The starting design is an 81-residue minibinder that lays its third helix against the target, a 3H domain-containing protein from Eubacteriales. Nothing here has been tested at the bench: the structures and all effects on binding are a model's predictions.

Target sequence: MIATPRGYILAQKKTGLVRRIPCRHKAQEMKEEMEILVDNGCTILDVIVEHPVYGQLVGQLNASTRYDISEFLKKVEKSEAAPLCGLTGGVHLHTVVCPDETAYKRVTDELRARGFLYE

Starting design: SEEEYERDIAEMARMLLDIINKFKAGASVKELKKMLRKFPKKARKVIEKMKQEPAPNYIQFEFINLAQLAEALMKLVKARQ

Predicted structure:
Amino acid sequence: MIATPRGYILAQKKTGLVRRIPCRHKAQEMKEEMEILVDNGCTILDVIVEHPVYGQLVGQLNASTRYDISEFLKKVEKSEAAPLCGLTGGVHLHTVVCPDETAYKRVTDELRARGFLYE
Amino acid sequence: SEEEYERDIAEMARMLLDIINKFKAGASVKELKKMLRKFPKKARKVIEKMKQEPAPNYIQFEFINLAQLAEALMKLVKARQ
Repeated sequence: MIATPRGYILAQKKTGLVRRIPCRHKAQEMKEEMEILVDNGCTILDVIVEHPVYGQLVGQLNASTRYDISEFLKKVEKSEAAPLCGLTGGVHLHTVVCPDETAYKRVTDELRARGFLYE
Repeated sequence: SEEEYERDIAEMARMLLDIINKFKAGASVKELKKMLRKFPKKARKVIEKMKQEPAPNYIQFEFINLAQLAEALMKLVKARQ
């Protein structure tokens, strides 16, 4: 990412539809959720959580493929925090870049069918 | 560095694991709250560090999970009162 006085304009040159998708699911369902997004051609830019103590917490992800998801999860599973990862779940947002409205609709329909969409 | 962040995450995780174990063992609410109050001090230091030197993506994710777990534990401890 290039930080300039016109930084947001450069980010908008990324082709695609930027959407924020509210999700809720069990921690162990996170891989399935992310795979739905990338399998439909969307890139997952981040995860956003509103925390009552720290405010908005943003974790960058930038995952476009199952390989990206797998490599990310491998690092998570190797950490000392790994035993604790299955104890949390809740509402979070993903900022995604979808190729078009059709891909976005497919993603939201599929997330809804799986019970991952927070409505 | 990534290694420093991994040590930070490990320390935060161990703090929460210790609290979980004491909660299961029937520790008093007073003791559990005392232990939990140490977590935000460490978490804020890590937040400030990440503002100056971005952490790897998986560290950012693990931090968020630990922060959420700490909040969930505080609620659980308060419900025991």

On the binder's helix 3, F61 rests against the target's M30, F72 and V76, and I64 against its strand residues V49, L57 and V58. The binder's L66 and L69 both lean on target L84, while the backbone of A67 hydrogen bonds to target H51. From the flanks, helix 2 meets the target's Y54, and helix 1 contributes a salt bridge from R14 to the target's E80.

Each variant makes one substitution in the binder and is compared with the current lead, initially this starting design.

## Variant 1: E71D

What happens when E71, on helix 3, is shortened to aspartate? Computed binding goes down. The glutamate lies against P52 in a target loop, whereas the aspartate leaves that proline to touch and hydrogen bond with neighboring H51. The charge is unchanged, so a plausible reading is that the new bond does not make up for losing the proline contact.

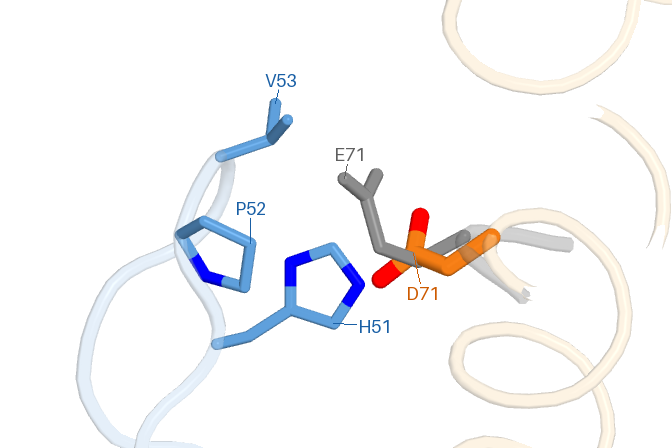
E71D beside target H51, P52 and V53, with the old side chain gray, the new one orange and the target's residues blue. Dashes in these pictures mark polar contacts in a single prediction; a bond that most other predictions lack is treated as absent in the text.

## Variant 2: Q68R

How does the design respond to arginine in place of Q68 on helix 3? Predicted binding stays about the same. Arginine keeps the glutamine's contact with target V49, reaches on to T88 and G90, and hydrogen bonds to the backbone of V91. The cost of immobilizing and partly dehydrating a long, charged side chain may cancel those gains.

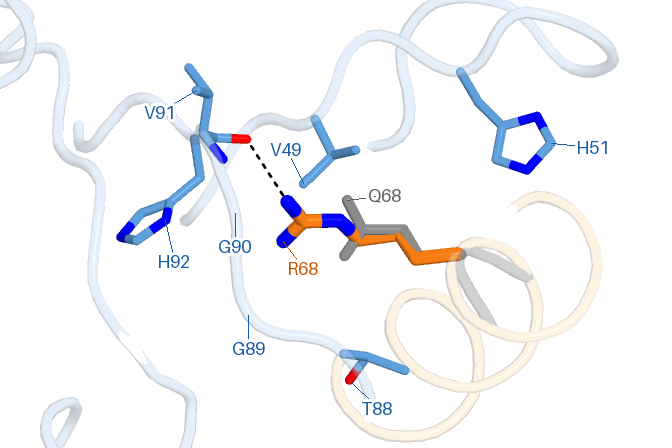
Q68R with target V49, T88, G90 and V91.

## Variant 3: I64M

What does methionine do at I64, in the middle of helix 3? The variant is a poorer predicted binder. It still meets the target's V49, L57 and V58, and even adds V47. Both side chains are nonpolar, so shape is the likely difference: the stiffer, branched isoleucine may fit this strand surface more snugly than a flexible chain does.

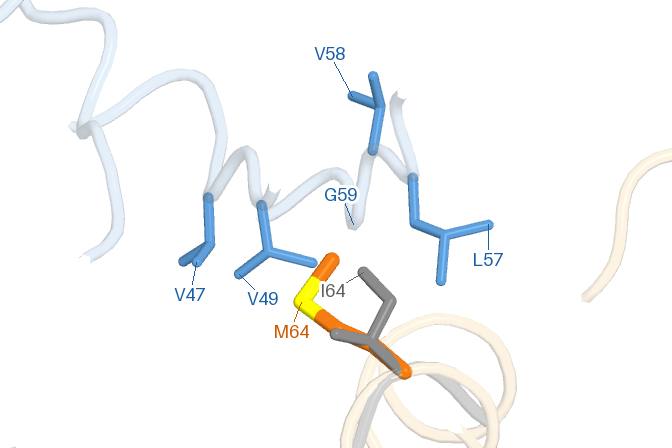
I64M among target V47, V49, L57 and V58.

## Variant 4: E71Q

Does it matter if E71 becomes glutamine? Computed binding holds level. Glutamine has glutamate's length without its charge, and it rests on target P52 just as glutamate does. This suggests that the negative charge contributes little here.

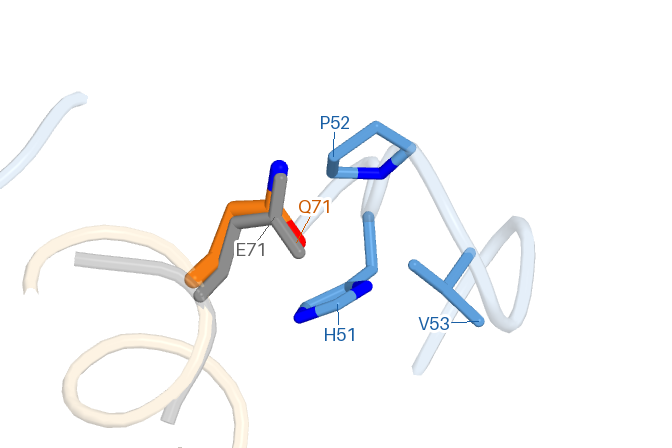
E71Q next to target H51, P52 and V53.

## Variant 5: I47L

What follows from exchanging I47, on helix 2, for leucine? The variant matches the current lead in silico. Leucine retains the contact with target Y54 and also reaches L57. Either isomer offers a nonpolar surface to the tyrosine ring, and the extra contact brings no evident benefit.

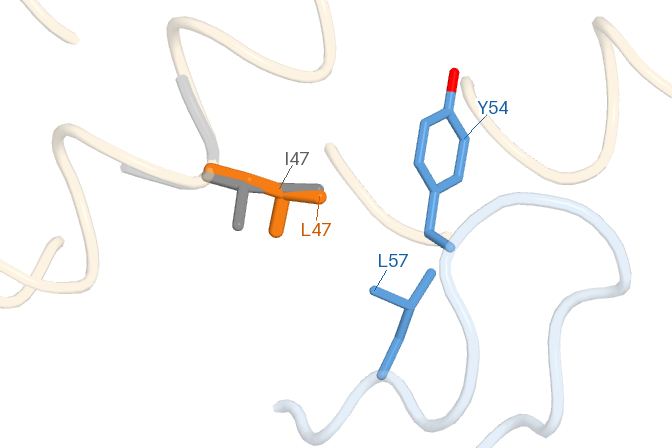
I47L with target Y54 and L57.

## Variant 6: L16Y

What is the effect of a tyrosine at L16 on helix 1? There is no real change in predicted binding. Leucine only grazes target L84, and the larger ring settles against it. Elsewhere, binder E71 picks up target H51, while binder L66 loses target A81. The gains and the loss may simply balance.

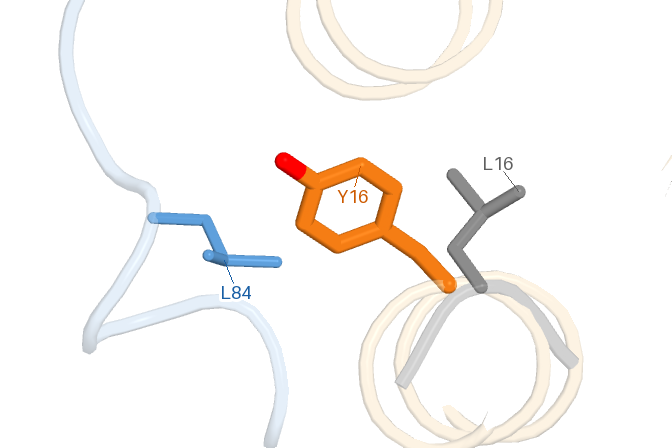
L16Y beside target L84.

## Variant 7: F61R

How does arginine fare in place of F61 on helix 3? Computed binding goes down sharply. The phenylalanine nestles among the target's M30, F72 and V76, and without it the model cannot place the binder reliably. There are no new contacts to interpret, but a charged group is chemically ill suited to such an oily patch. The ring probably serves as an anchor.

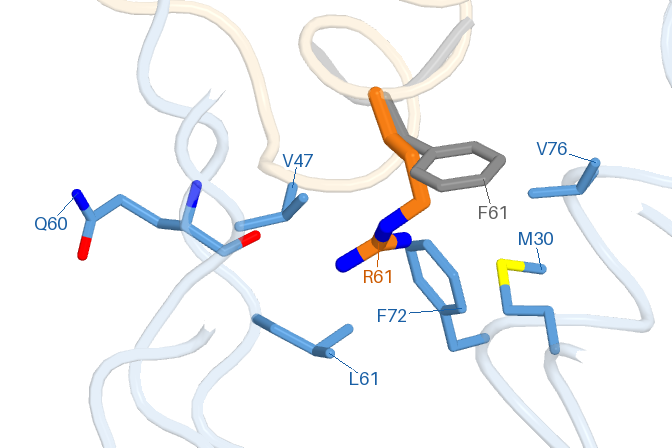
F61R laid onto the earlier design's pose, with target M30, F72 and V76.

## Variant 8: L69E

What if L69, on helix 3, becomes glutamate? The variant performs on a par with the current lead in silico. Glutamate gives up target T88 but keeps L84 and L87, presumably through the nonpolar stem of its side chain. Meanwhile the binder's L16 and L17 gain contact with target L84, and its E62 with target V76. A charge seems tolerable here, perhaps because its tip can stay in water.

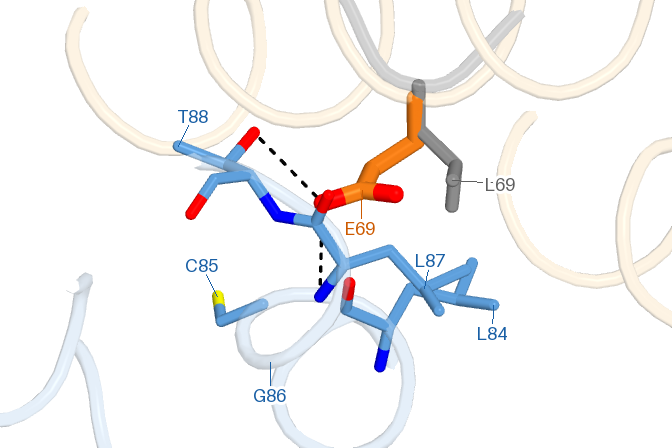
L69E near target L84, L87 and T88.

## Variant 9: N65S

What comes of trimming N65, on helix 3, to serine? This variant outperforms the current lead in silico. Asparagine only brushes the target's C85 and T88, whereas serine sits against C85. Binder E62 also gains contact with C85, although binder L66 loses target A81. The smaller side chain may let this turn of the helix seat more closely. N65S is carried forward.

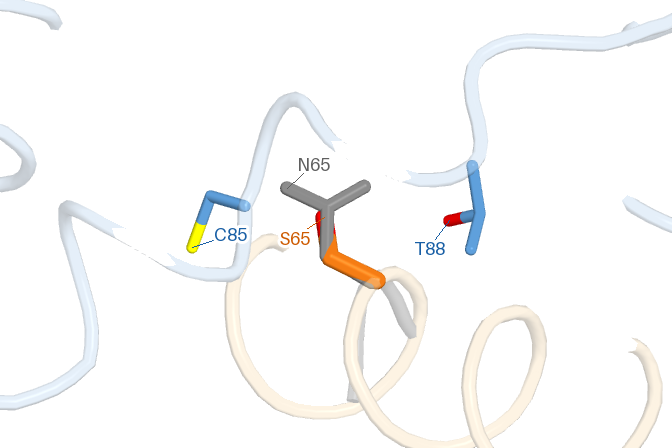
N65S with target C85 and T88.

## Variant 10: A70E

With S65 in place, what does glutamate do at A70 on helix 3? The variant is a far poorer predicted binder. The alanine has no consistent contact with the target, and the glutamate version yields no trustworthy bound arrangement. The contacts therefore offer no explanation, and the result speaks only for this sequence background.

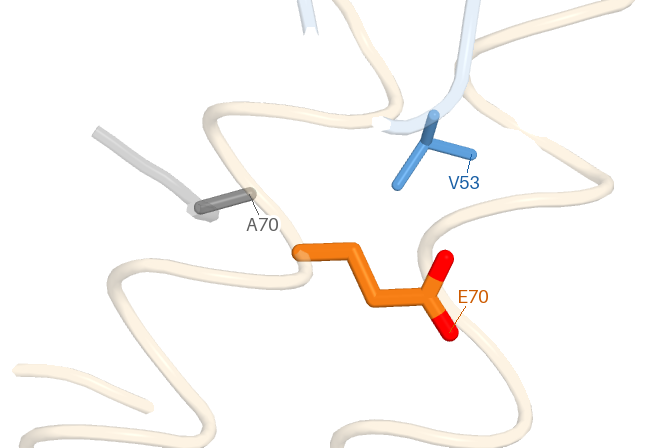
A70E laid onto the earlier design's pose, near target V53.

## Variant 11: Q68R

How does Q68R behave now that the binder carries S65? Computed binding is again essentially unchanged. Arginine keeps target V49, touches G90 and hydrogen bonds to the backbone of G89 and V91, while binder L66 regains target A81. In both backgrounds, then, extra bonds to this stretch of target backbone bring no predicted advantage.

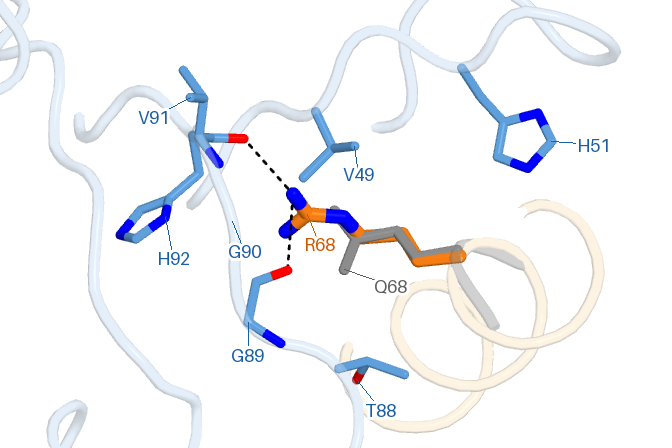
Q68R with target V49, G89, G90 and V91.

## Variant 12: E62L

What happens when E62, on helix 3, is replaced by leucine? Computed binding goes up. Glutamate hydrogen bonds to target S79 and touches C85, and leucine lies against both with no hydrogen bond. In addition, binder L66 recovers target A81, and the binder's Q60 nestles against the target's Q60. A nonpolar side chain is probably easier to shield from water here than a carboxylate. E62L joins N65S in the current lead.

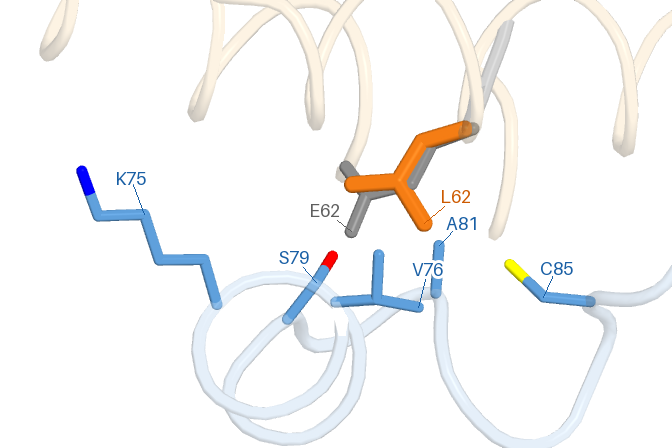
E62L with target V76, S79, A81 and C85.

## Variant 13: E71Y

What difference does an aromatic ring make at E71? The variant is neither a better nor a poorer predicted binder. Tyrosine rests on target P52 as glutamate does, and binder I64 slips off target V58. Aromatic rings often pair well with proline, but this one brings no net gain.

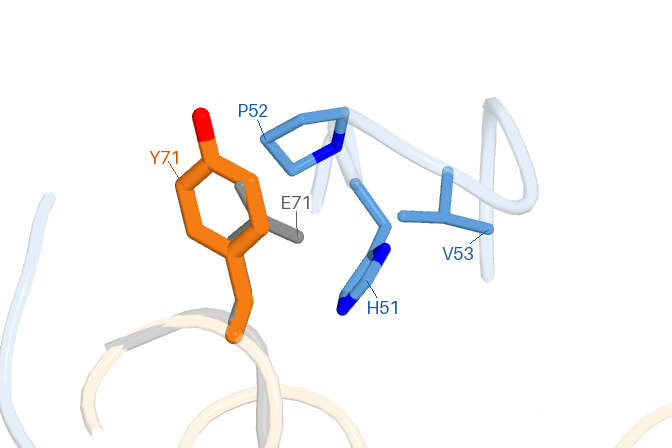
E71Y beside target H51, P52 and V53.

## Variant 14: A67D

How does the binder take to aspartate at A67 on helix 3? The variant underperforms in silico by a wide margin. Alanine tucks against target Y54 while its backbone bonds to H51. Aspartate still hydrogen bonds to H51 but loses the Y54 contact.

The changes spread: binder I64 leaves target V58, binder E71 trades target P52 for a hydrogen bond to H51, and the backbone of binder P40 bonds to target Y54. A larger, charged group probably disturbs a close fit that suits a methyl.

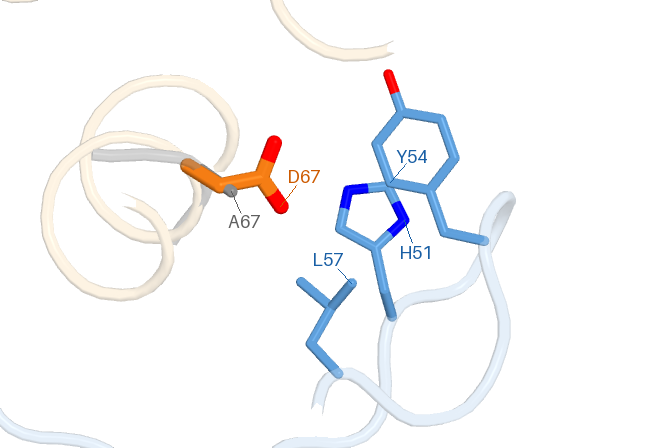
A67D with target H51, Y54 and L57.

## Variant 15: A70E

What does A70E do in a binder carrying both S65 and L62? This time the variant is a better predicted binder. Where alanine makes no lasting contact, glutamate hydrogen bonds to the target's H51 and Y54 and lies along the tyrosine. The binder's P40 and M74 also gain contact with target V53, though its Q68 loses V49. Bridging two polar side chains plausibly secures this target loop, and A70E is kept.

Only E62L separates this variant from the earlier A70E. Having one less negative charge on helix 3 may matter, but the contacts do not reveal why the outcome reverses.

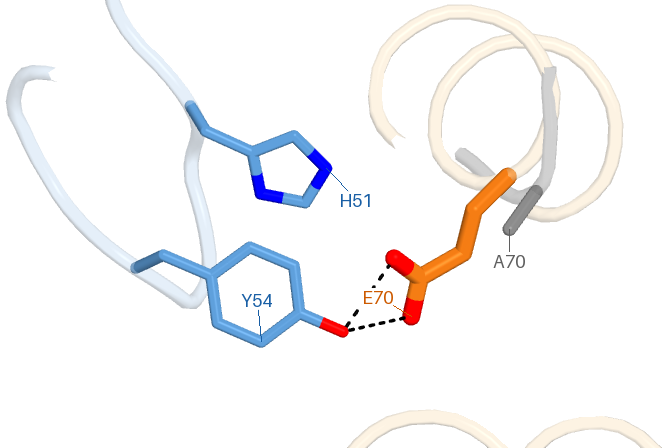
A70E with target H51 and Y54.

## Variant 16: E71S

With E70 next door, what follows from reducing E71 to serine? Predicted binding barely moves. Even this small side chain keeps the contact with target P52, so length alone is unlikely to explain the aspartate result. Glutamine, tyrosine and serine all preserve that contact and predicted binding, while aspartate preserves neither.

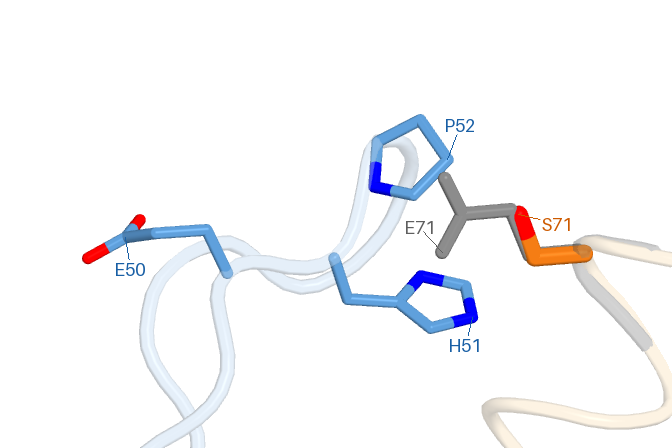
E71S near target E50, H51 and P52.

## Variant 17: R14K

What happens if lysine stands in for R14 on helix 1? Computed binding remains much as before. Arginine forms a salt bridge with target E80, whereas lysine, though also positive, finds no stable partner. The bridge appears dispensable, as is common when water competes for the charges.

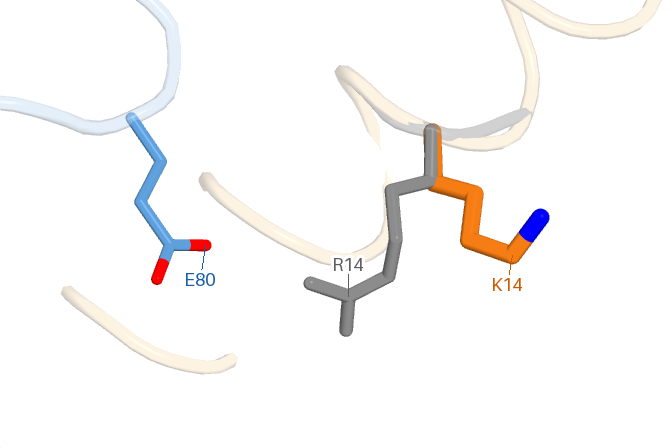
R14K with target E80.

## Variant 18: Y58E

How does glutamate compare with Y58 on helix 3? The two designs are about even in silico. Tyrosine lies against the target's F72 and K75, and glutamate keeps only K75. Attraction to the lysine might offset the lost aromatic contact, although no salt bridge is seen.

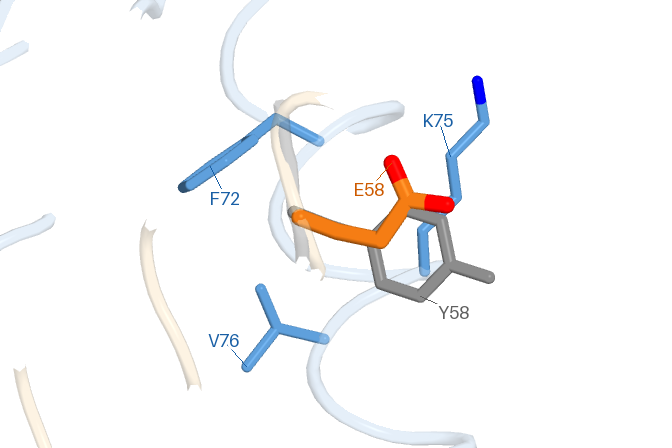
Y58E with target F72, K75 and V76.

## What the target wants

The best design overall carries E62L, N65S and A70E. It is a far better predicted binder than the starting design, and its interface is modelled with confidence.

Final design: SEEEYERDIAEMARMLLDIINKFKAGASVKELKKMLRKFPKKARKVIEKMKQEPAPNYIQFLFISLAQLEEALMKLVKARQ

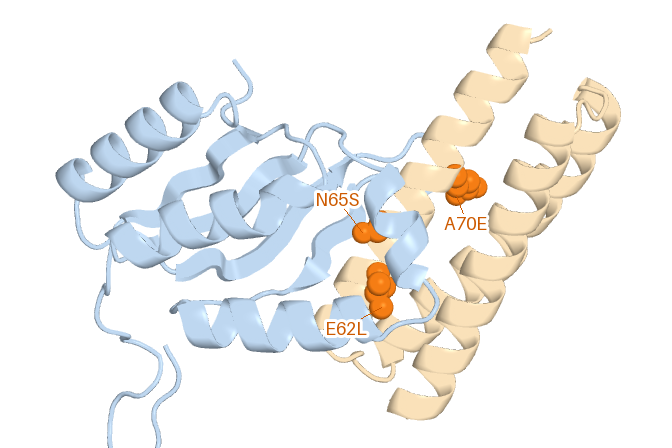
The whole final complex, with the target pale blue, the binder pale orange and the side chains that differ from the start as orange spheres.

The predictions favor an interface built around the binder's helix 3 and a close nonpolar fit. They call for phenylalanine at 61 against the target's M30, F72 and V76, and for branched isoleucine at 64 against its V49, L57 and V58. Beside the target's S79 and C85, they prefer leucine to glutamate at binder position 62 and a small serine to asparagine at 65.

At the target loop from H51 to Y54, they favor a small alanine at binder position 67 and a glutamate at 70 that can bond to both H51 and Y54. That glutamate helps only in the background containing L62. Binder position 71 accepts varied side chains that keep touching target P52, and positions 14, 16, 47, 58, 68 and 69 each tolerate the one alternative tried.

The changes to avoid, by these predictions, are arginine at binder position 61, aspartate at 67 or 71, methionine at 64, and glutamate at 70 while 62 is still glutamate. Added contacts alone are a poor guide, since several variants gain them while computed binding stays level or falls.